# Mutational analysis of a minibinder against a MerR family transcriptional regulator

The target was a MerR family transcriptional regulator from Bacillota.

Target sequence: MKYSMKEVSEKFNITPYTLRYYEREGLLPFVQRDNNGRRIYTDVDLGSIQLVNCMRATGMSIAYIKNYVSLTTKGKDTVDERRNIMLEQKEILKEEIKNIMIF

Starting binder sequence: MSKYDDDSDEKAEAKALLGYYAIKLINKYEKKRGKSGNPLEDLELRLDIIDGLIMLEEIPDFSDEQVKKVAKIAKKLEKS

Here is the predicted structure of the unmutated complex.
Amino acid sequence: MKYSMKEVSEKFNITPYTLRYYEREGLLPFVQRDNNGRRIYTDVDLGSIQLVNCMRATGMSIAYIKNYVSLTTKGKDTVDERRNIMLEQKEILKEEIKNIMIF
Amino acid sequence: MSKYDDDSDEKAEAKALLGYYAIKLINKYEKKRGKSGNPLEDLELRLDIIDGLIMLEEIPDFSDEQVKKVAKIAKKLEKS
């Protein structure tokens, strides 16, 4: 199924500015355009947007998210590298929890 | 092992179901993030999200026993 930018913005409760930002940063490398130059999002693109939103929600930097997305385009050979990115963020979060739990 | 056949149909369906439930769980936690006002609860929600993302990456490599275990947990969490 195909979606307009307005439909995607409403589905994810994010601004069109954020969607253009994601594309500009290379986080949505497969977004297509119609004959009028308007963006067309597919179900695959929506999955990518949800993934980016979730990675941001963990506190992951845009630089780390770009690296992760780049690795996903290279297929199964990068699974270990992608996993390591997630494990590094997990260790950061565990350390922040320790710092809060003084007592 | 099936070098040219990634998964059997039944195994592929089980892994797709696990992926579906992992994404739903991640979405639930993401929607709750930042709303509690408690920094510790917010960080723990972020940990739950990251664990879901790790699980999603590992599903293709799970053994049959791991697939069964994860599916049981995912279904329990969805119903709760």

All structures and changes in binding described here were predicted computationally, and none was measured in the laboratory.

## 1. E30F and D61Q

E30F with D61Q amounted to a neutral change in predicted binding. In the binder's first helix, Phe30 rested against target Ala57, which Glu30 had only grazed. In the second helix, Gln61 gave up the salt bridge from Asp61 to target Arg83 and merely brushed target Val79. These changes may have been minor or may have cancelled. The starting design remained the template, the best design so far and the basis of the next candidate.

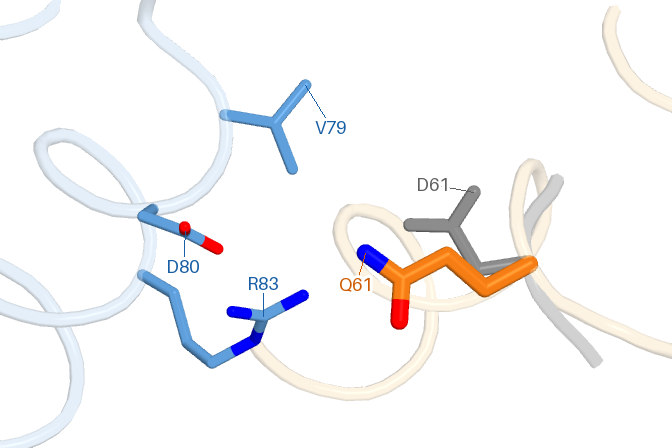
D61Q is shown with the old side chain in gray, the new one in orange and target Val79, Asp80 and Arg83 in blue. In every panel, a dashed line is a polar contact in that particular model; only those that persist from model to model count as bonds in the text.

## 2. I50T and E57K

The candidate carrying I50T and E57K was predicted to bind more loosely than the template and was set aside. In the second helix, Ile50 had contacted target Thr58, Met86, Gln89 and Lys90, while Glu57 had hydrogen-bonded to target Tyr68 and paired with target Arg82. The candidate could not be placed reliably, but added polarity at a packed site and a positive charge facing arginine were both plausible liabilities.

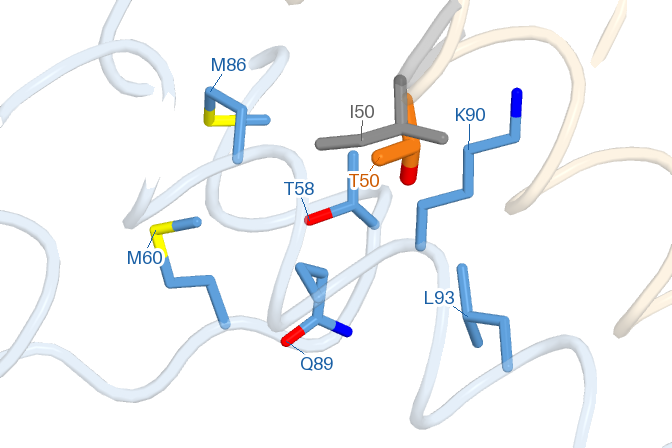
I50T is shown with target Thr58, Met86, Gln89 and Lys90.

## 3. I50G and D51E

The predicted effect of I50G and D51E on binding was strongly detrimental, and the template was kept. No dependable arrangement of the complex emerged. Glycine removed the Ile50 side chain from the interface and may have destabilized the second helix. Glu51 retained the charge of Asp51, although its extra length may have suited the salt bridge to target Lys90 less well.

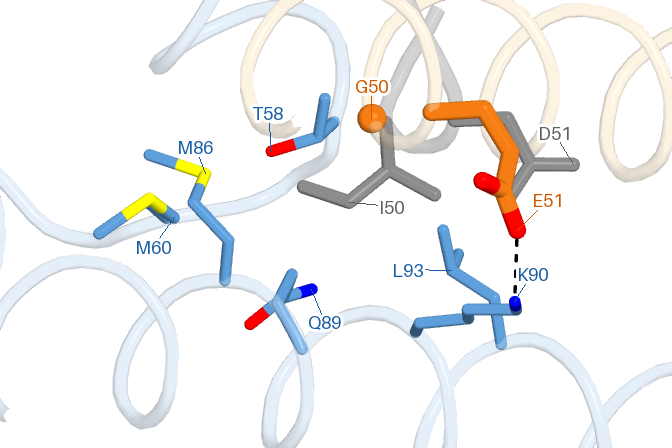
I50G and D51E are shown with target Thr58, Met86 and Lys90.

## 4. I50V and L53F

Predicted binding after I50V and L53F was better than that of the template, and this candidate replaced it. Val50 preserved the contacts of isoleucine. Phe53, a helical turn away, kept those of leucine with target Cys54, Met55 and Met86 and also reached target Leu51. Binder Glu30 gained contact with target Cys54. The aromatic ring probably filled this hydrophobic patch more fully, although neither mutation was tested alone.

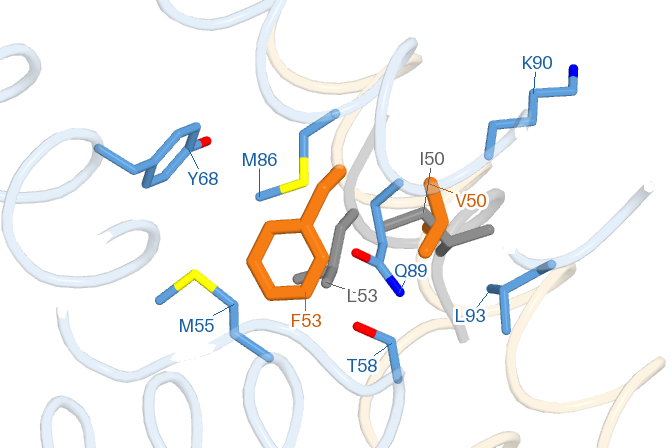
I50V and L53F are shown with target Met55, Thr58, Met86 and Lys90.

## 5. E30K and R46K

E30K with R46K was a setback for predicted binding and was not retained. In the template's second helix, Arg46 lay against target Ala57, Thr58 and Leu93 and hydrogen-bonded to the Ala57 backbone. Lys46 kept only the Thr58 and Leu93 contacts. Lys30 lost touch with target Cys54, and the hydrogen bond between binder Asn27 and target Gln50 also disappeared, so either helix could have been responsible.

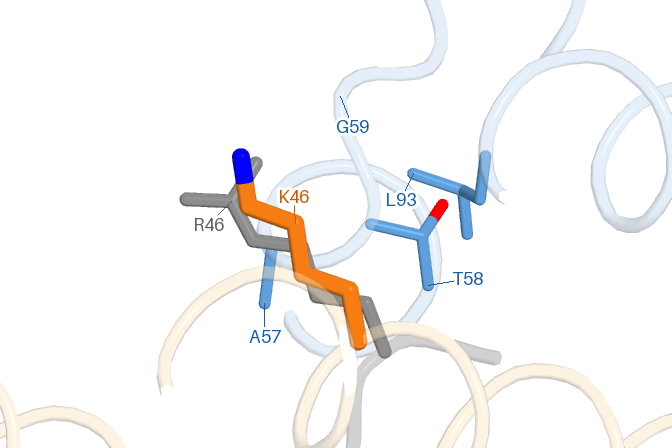
R46K is shown with target Ala57, Thr58 and Leu93.

## 6. N27K and R46L

With N27K and R46L, the candidate was expected to be a far looser binder than the template, which stayed in place. Its position on the target was uncertain. Leu46 could not reproduce the hydrogen bond from arginine to the target Ala57 backbone, while Lys27 replaced the first-helix amide that had bonded to target Gln50 with a longer, charged group. Either change may have contributed.

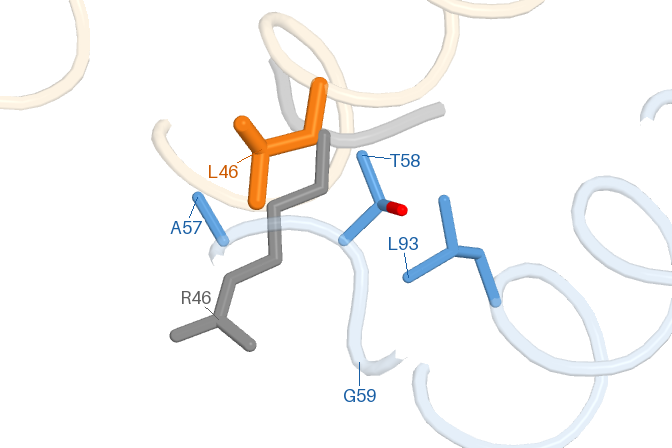
R46L is shown with target Ala57, Thr58 and Leu93.

## 7. R46E and F53L

R46E and F53L had a severely detrimental effect on computed binding and were discarded. No reliable geometry was obtained. Leu53 removed the ring that had reached target Leu51, but leucine had been accommodated there in the starting design. Suspicion therefore fell more on Glu46, whose carboxylate could not donate a hydrogen bond to the target backbone as arginine had.

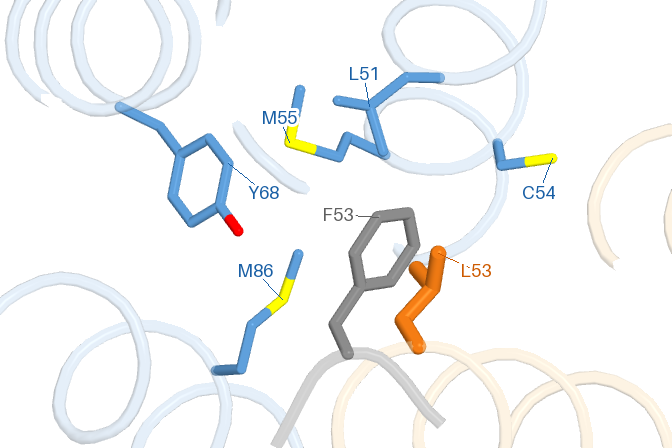
F53L is shown with target Leu51, Cys54, Met55 and Met86.

## 8. R46K and D61V

Modelled binding after R46K and D61V was on par with that of the template, which was retained. Lys46 again kept target Thr58 and Leu93 as neighbours while losing Ala57, and Val61 forfeited the salt bridge to target Arg83. Both lost interactions thus appeared dispensable here. This tolerance of lysine suggested that E30K had contributed to the decline of candidate 5.

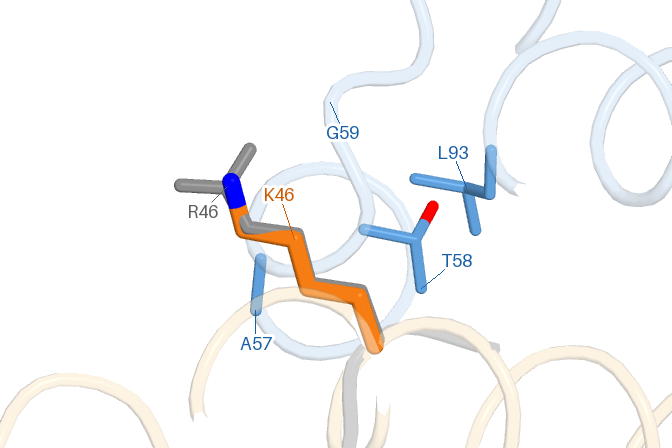
R46K is shown beside target Ala57, Thr58, Gly59 and Leu93.

## 9. N27G and R46K

N27G with R46K represented a setback in predicted binding and was dropped. Lys46 stayed against target Ala57, Thr58 and Leu93 without the backbone hydrogen bond. Gly27 no longer engaged target Gln50, which met binder Ile23 instead, and binder Glu30 parted from target Cys54. Given candidate 8, glycine was the likelier cause, through lost contact or a more flexible first helix.

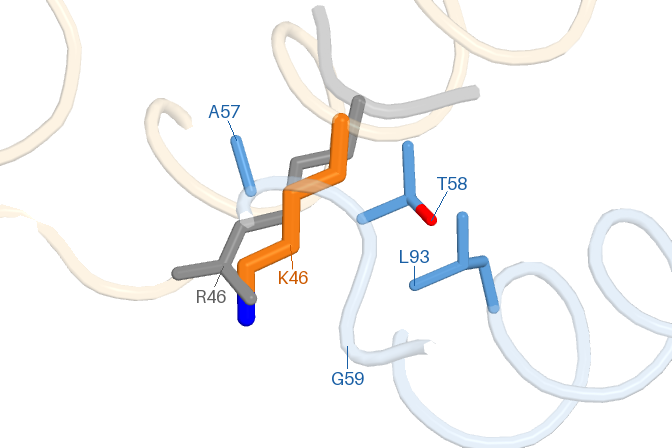
R46K is shown near target Ala57, Thr58 and Leu93.

## 10. E44A and E58P

The candidate bearing E44A and E58P was predicted to bind far more loosely than the template and was not adopted. Its binding mode was unresolved. Glu44 had only skimmed target Ile97, whereas Glu58 had formed a salt bridge with target Arg83. Proline removed that charge and, lacking a backbone amide hydrogen, may also have distorted the second helix.

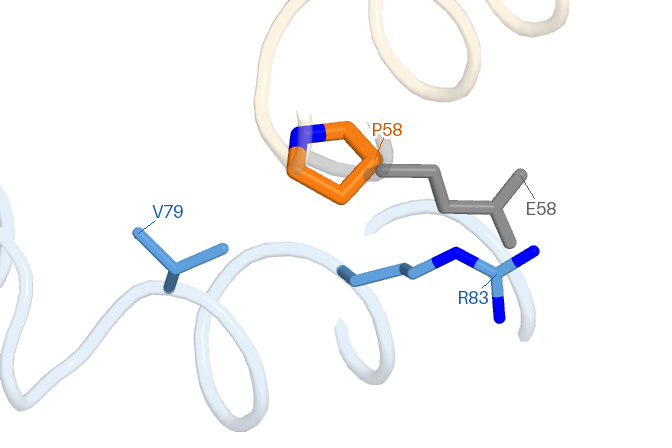
E58P is shown with target Val79 and Arg83.

## 11. E30K and R46M

The computed effect of E30K and R46M on binding was highly detrimental, leaving the template unchanged. The new contacts could not be assigned. This candidate differed from candidate 5 only in having methionine instead of lysine at binder position 46, and its decline was larger. A long side chain alone therefore seemed insufficient beside target Thr58 and Leu93, pointing to a role for positive charge.

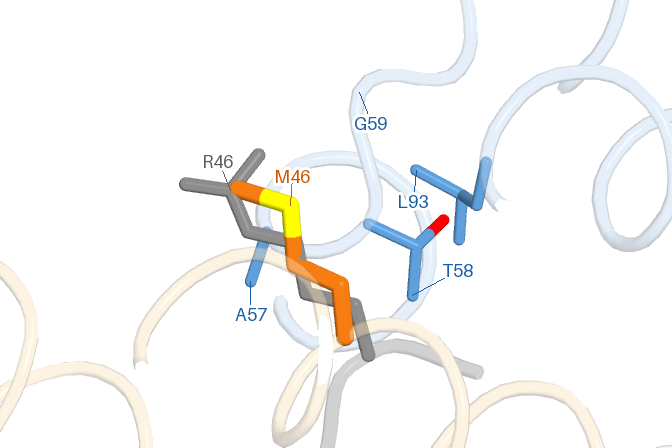
R46M is shown with target Ala57, Thr58 and Leu93.

## 12. E57W and D61Y

Predicted binding after E57W and D61Y was far worse than that of the template, and both were rejected. The complex was too uncertain to interpret. Bulky aromatics had replaced the acids that paired with target Arg82 and Arg83. Because binder position 61 had tolerated glutamine and valine, the loss of Glu57, which also bonded to target Tyr68, seemed more important, although crowding by Tyr61 was not excluded.

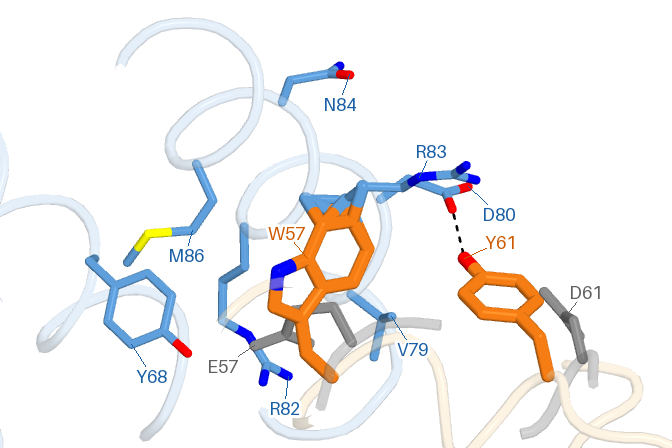
E57W and D61Y are shown with target Tyr68, Arg82 and Arg83.

## 13. L47W and I54W

L47W with I54W was a major setback for modelled binding and was not carried forward. Along the template's second helix, Leu47 lay against target Lys90 and Lys94, and Ile54 against target Met86 and Leu87. No trustworthy placement was found for the candidate. One or both tryptophans may have been too large to fit between the binder and target helices.

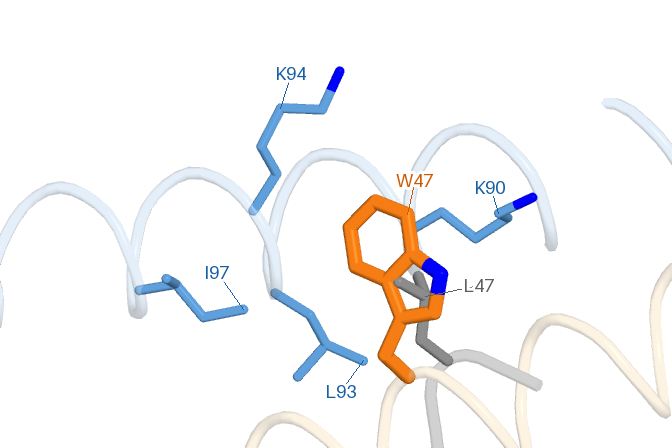
L47W is shown with target Lys90, Leu93, Lys94 and Ile97.

## 14. N27S and V50M

N27S and V50M yielded a binder expected to be looser than the template, which was kept. Ser27 maintained the hydrogen bond to target Gln50, and Met50 touched the same target residues as valine. Binder Ile23 gained contact with target Leu51, while binder Ile49 lost contact with target Cys54. These small differences did not explain the result.

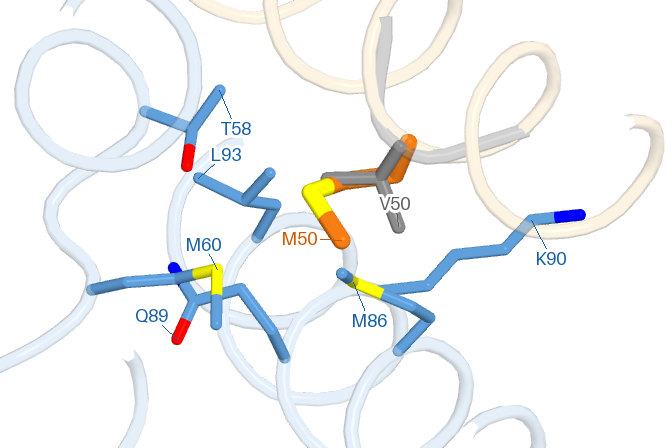
V50M is shown with target Thr58, Met86, Gln89 and Lys90.

## 15. L40P and F53M

The effect of L40P and F53M on predicted binding was strongly unfavorable, and neither was retained. The binder had no well-defined position on the target. Proline replaced a leucine that had met target Ile97, near the start of the binder's second helix. Flexible Met53 may also have filled the patch around target Leu51 and Met55 less well than a rigid ring. The contributions could not be separated.

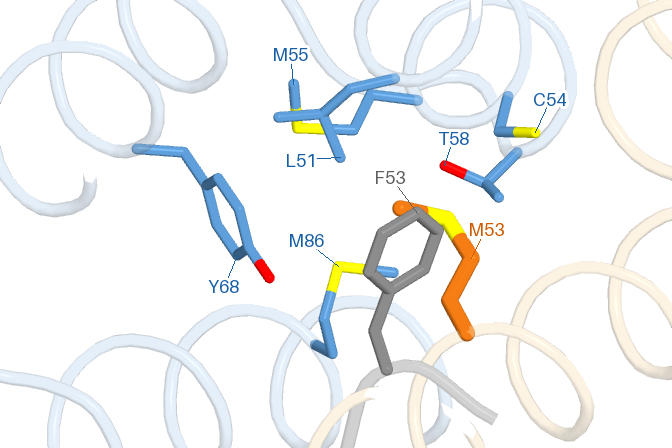
F53M is shown with target Leu51, Cys54, Met55 and Met86.

## 16. N27M and R46L

Computed binding after N27M and R46L was much worse than that of the template, which again stood. The model offered no dependable contacts. Nonpolar side chains had replaced those that hydrogen-bonded to target Gln50 and Ala57. As in candidates 6, 7 and 11, removing the positive charge at binder position 46 accompanied a large decline, though always alongside a second mutation.

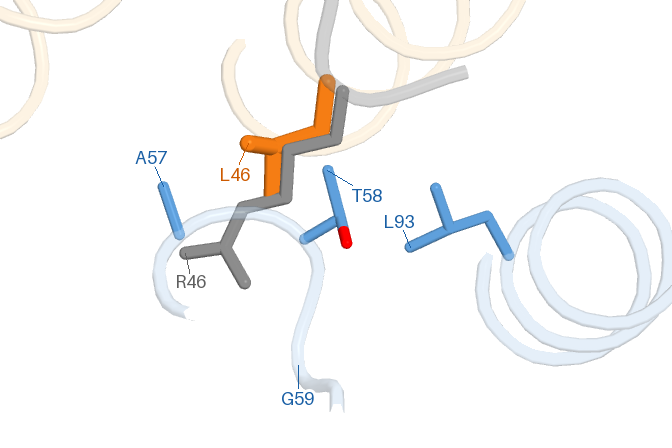
R46L is shown beside target Ala57, Thr58, Gly59 and Leu93.

## 17. G19K and P60Q

G19K with P60Q was an improvement in predicted binding, and the candidate became the template. Gln60, late in the second helix, reached target Val79, whereas proline had made no persistent contact. Lys19 in the first helix, like the glycine before it, had no consistent target partner. Replacing glycine and proline may have stabilized the helices. The gain came despite binder Asp61 approaching the like-charged target Asp80.

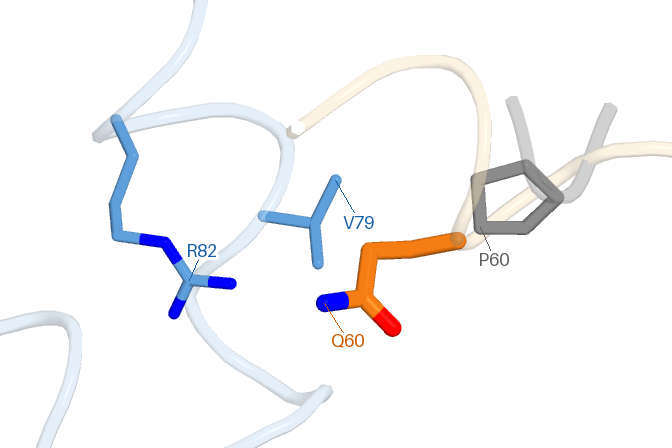
P60Q is shown with target Val79 and Arg82.

## 18. A22I and I26N

The candidate carrying A22I and I26N was predicted to bind more tightly than the template and was adopted. In the first helix, Ile22 reached target Cys54, which alanine had not, and Asn26 retained contact with the same residue. Binder Met1 newly met target Leu51 and Val69, and binder Tyr4 met target Phe30. Meanwhile, binder Asn27 lost its hydrogen bond to target Gln50, and binder Glu30 left target Cys54. The gain may therefore have reflected a wider rearrangement, attributable to neither mutation alone.

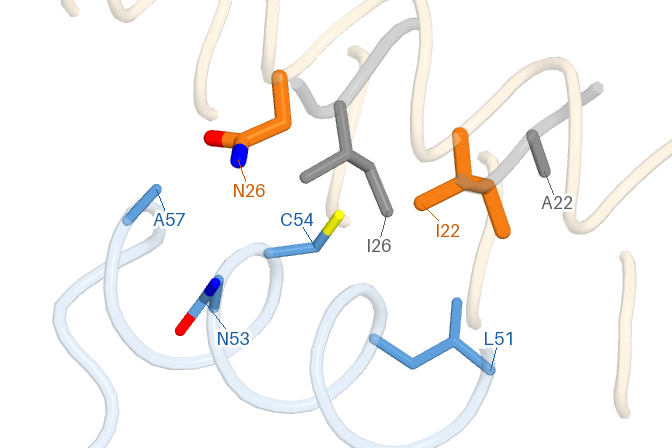
A22I and I26N are shown with target Leu51, Asn53, Cys54 and Ala57, with the old binder superimposed on the new pose.

## Final design and interface preferences

Candidate 18 was the best design overall, combining G19K, A22I, I26N, I50V, L53F and P60Q. Its predicted binding was far better than that of the starting design, and its interface was modelled with confidence.

Final binder sequence: MSKYDDDSDEKAEAKALLKYYIIKLNNKYEKKRGKSGNPLEDLELRLDIVDGFIMLEEIQDFSDEQVKKVAKIAKKLEKS

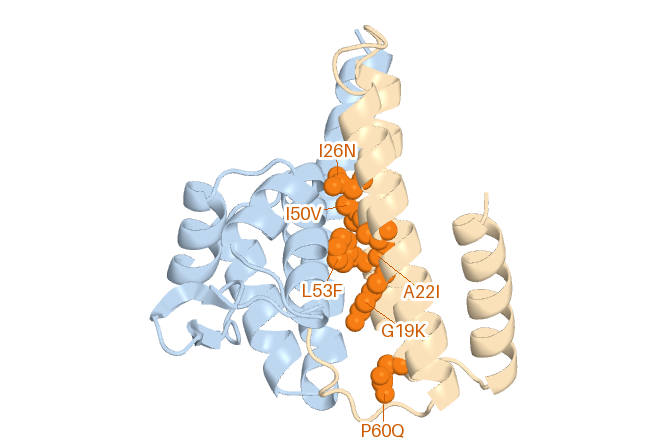
The final complex is shown with the target in pale blue, the binder in pale orange and side chains that differ from the start as orange spheres.

The predictions favored a second helix with an aliphatic face, formed by Leu40, Leu43, Leu47, Ile49, Val50 and Ile54, against target Thr58 and the target helix from Met86 to Ile100. The best design added Phe53 against target Leu51, Cys54, Met55 and Met86, Ile22 beside target Cys54, and helix-compatible residues at binder positions 19 and 60, each introduced as one of a pair.

Charge complementarity was favored around this core. Binder position 46 appeared to need a positive side chain, with lysine tolerated; in the final model, Arg46 bonded to the backbone of target Ala57 and Thr58 and paired with target Glu96. Binder Asp51 and Glu57 paired with target Lys90 and Arg82, respectively, whereas the acid at binder position 61 was dispensable.

Within the limits of paired mutations, the predictions argued against binders with a neutral or acidic residue at 46, lysine or tryptophan at 57, or glycine, threonine or methionine at 50. They also disfavored tryptophans at 47 and 54, lysine at 30, and new glycines or prolines within the contacting helices.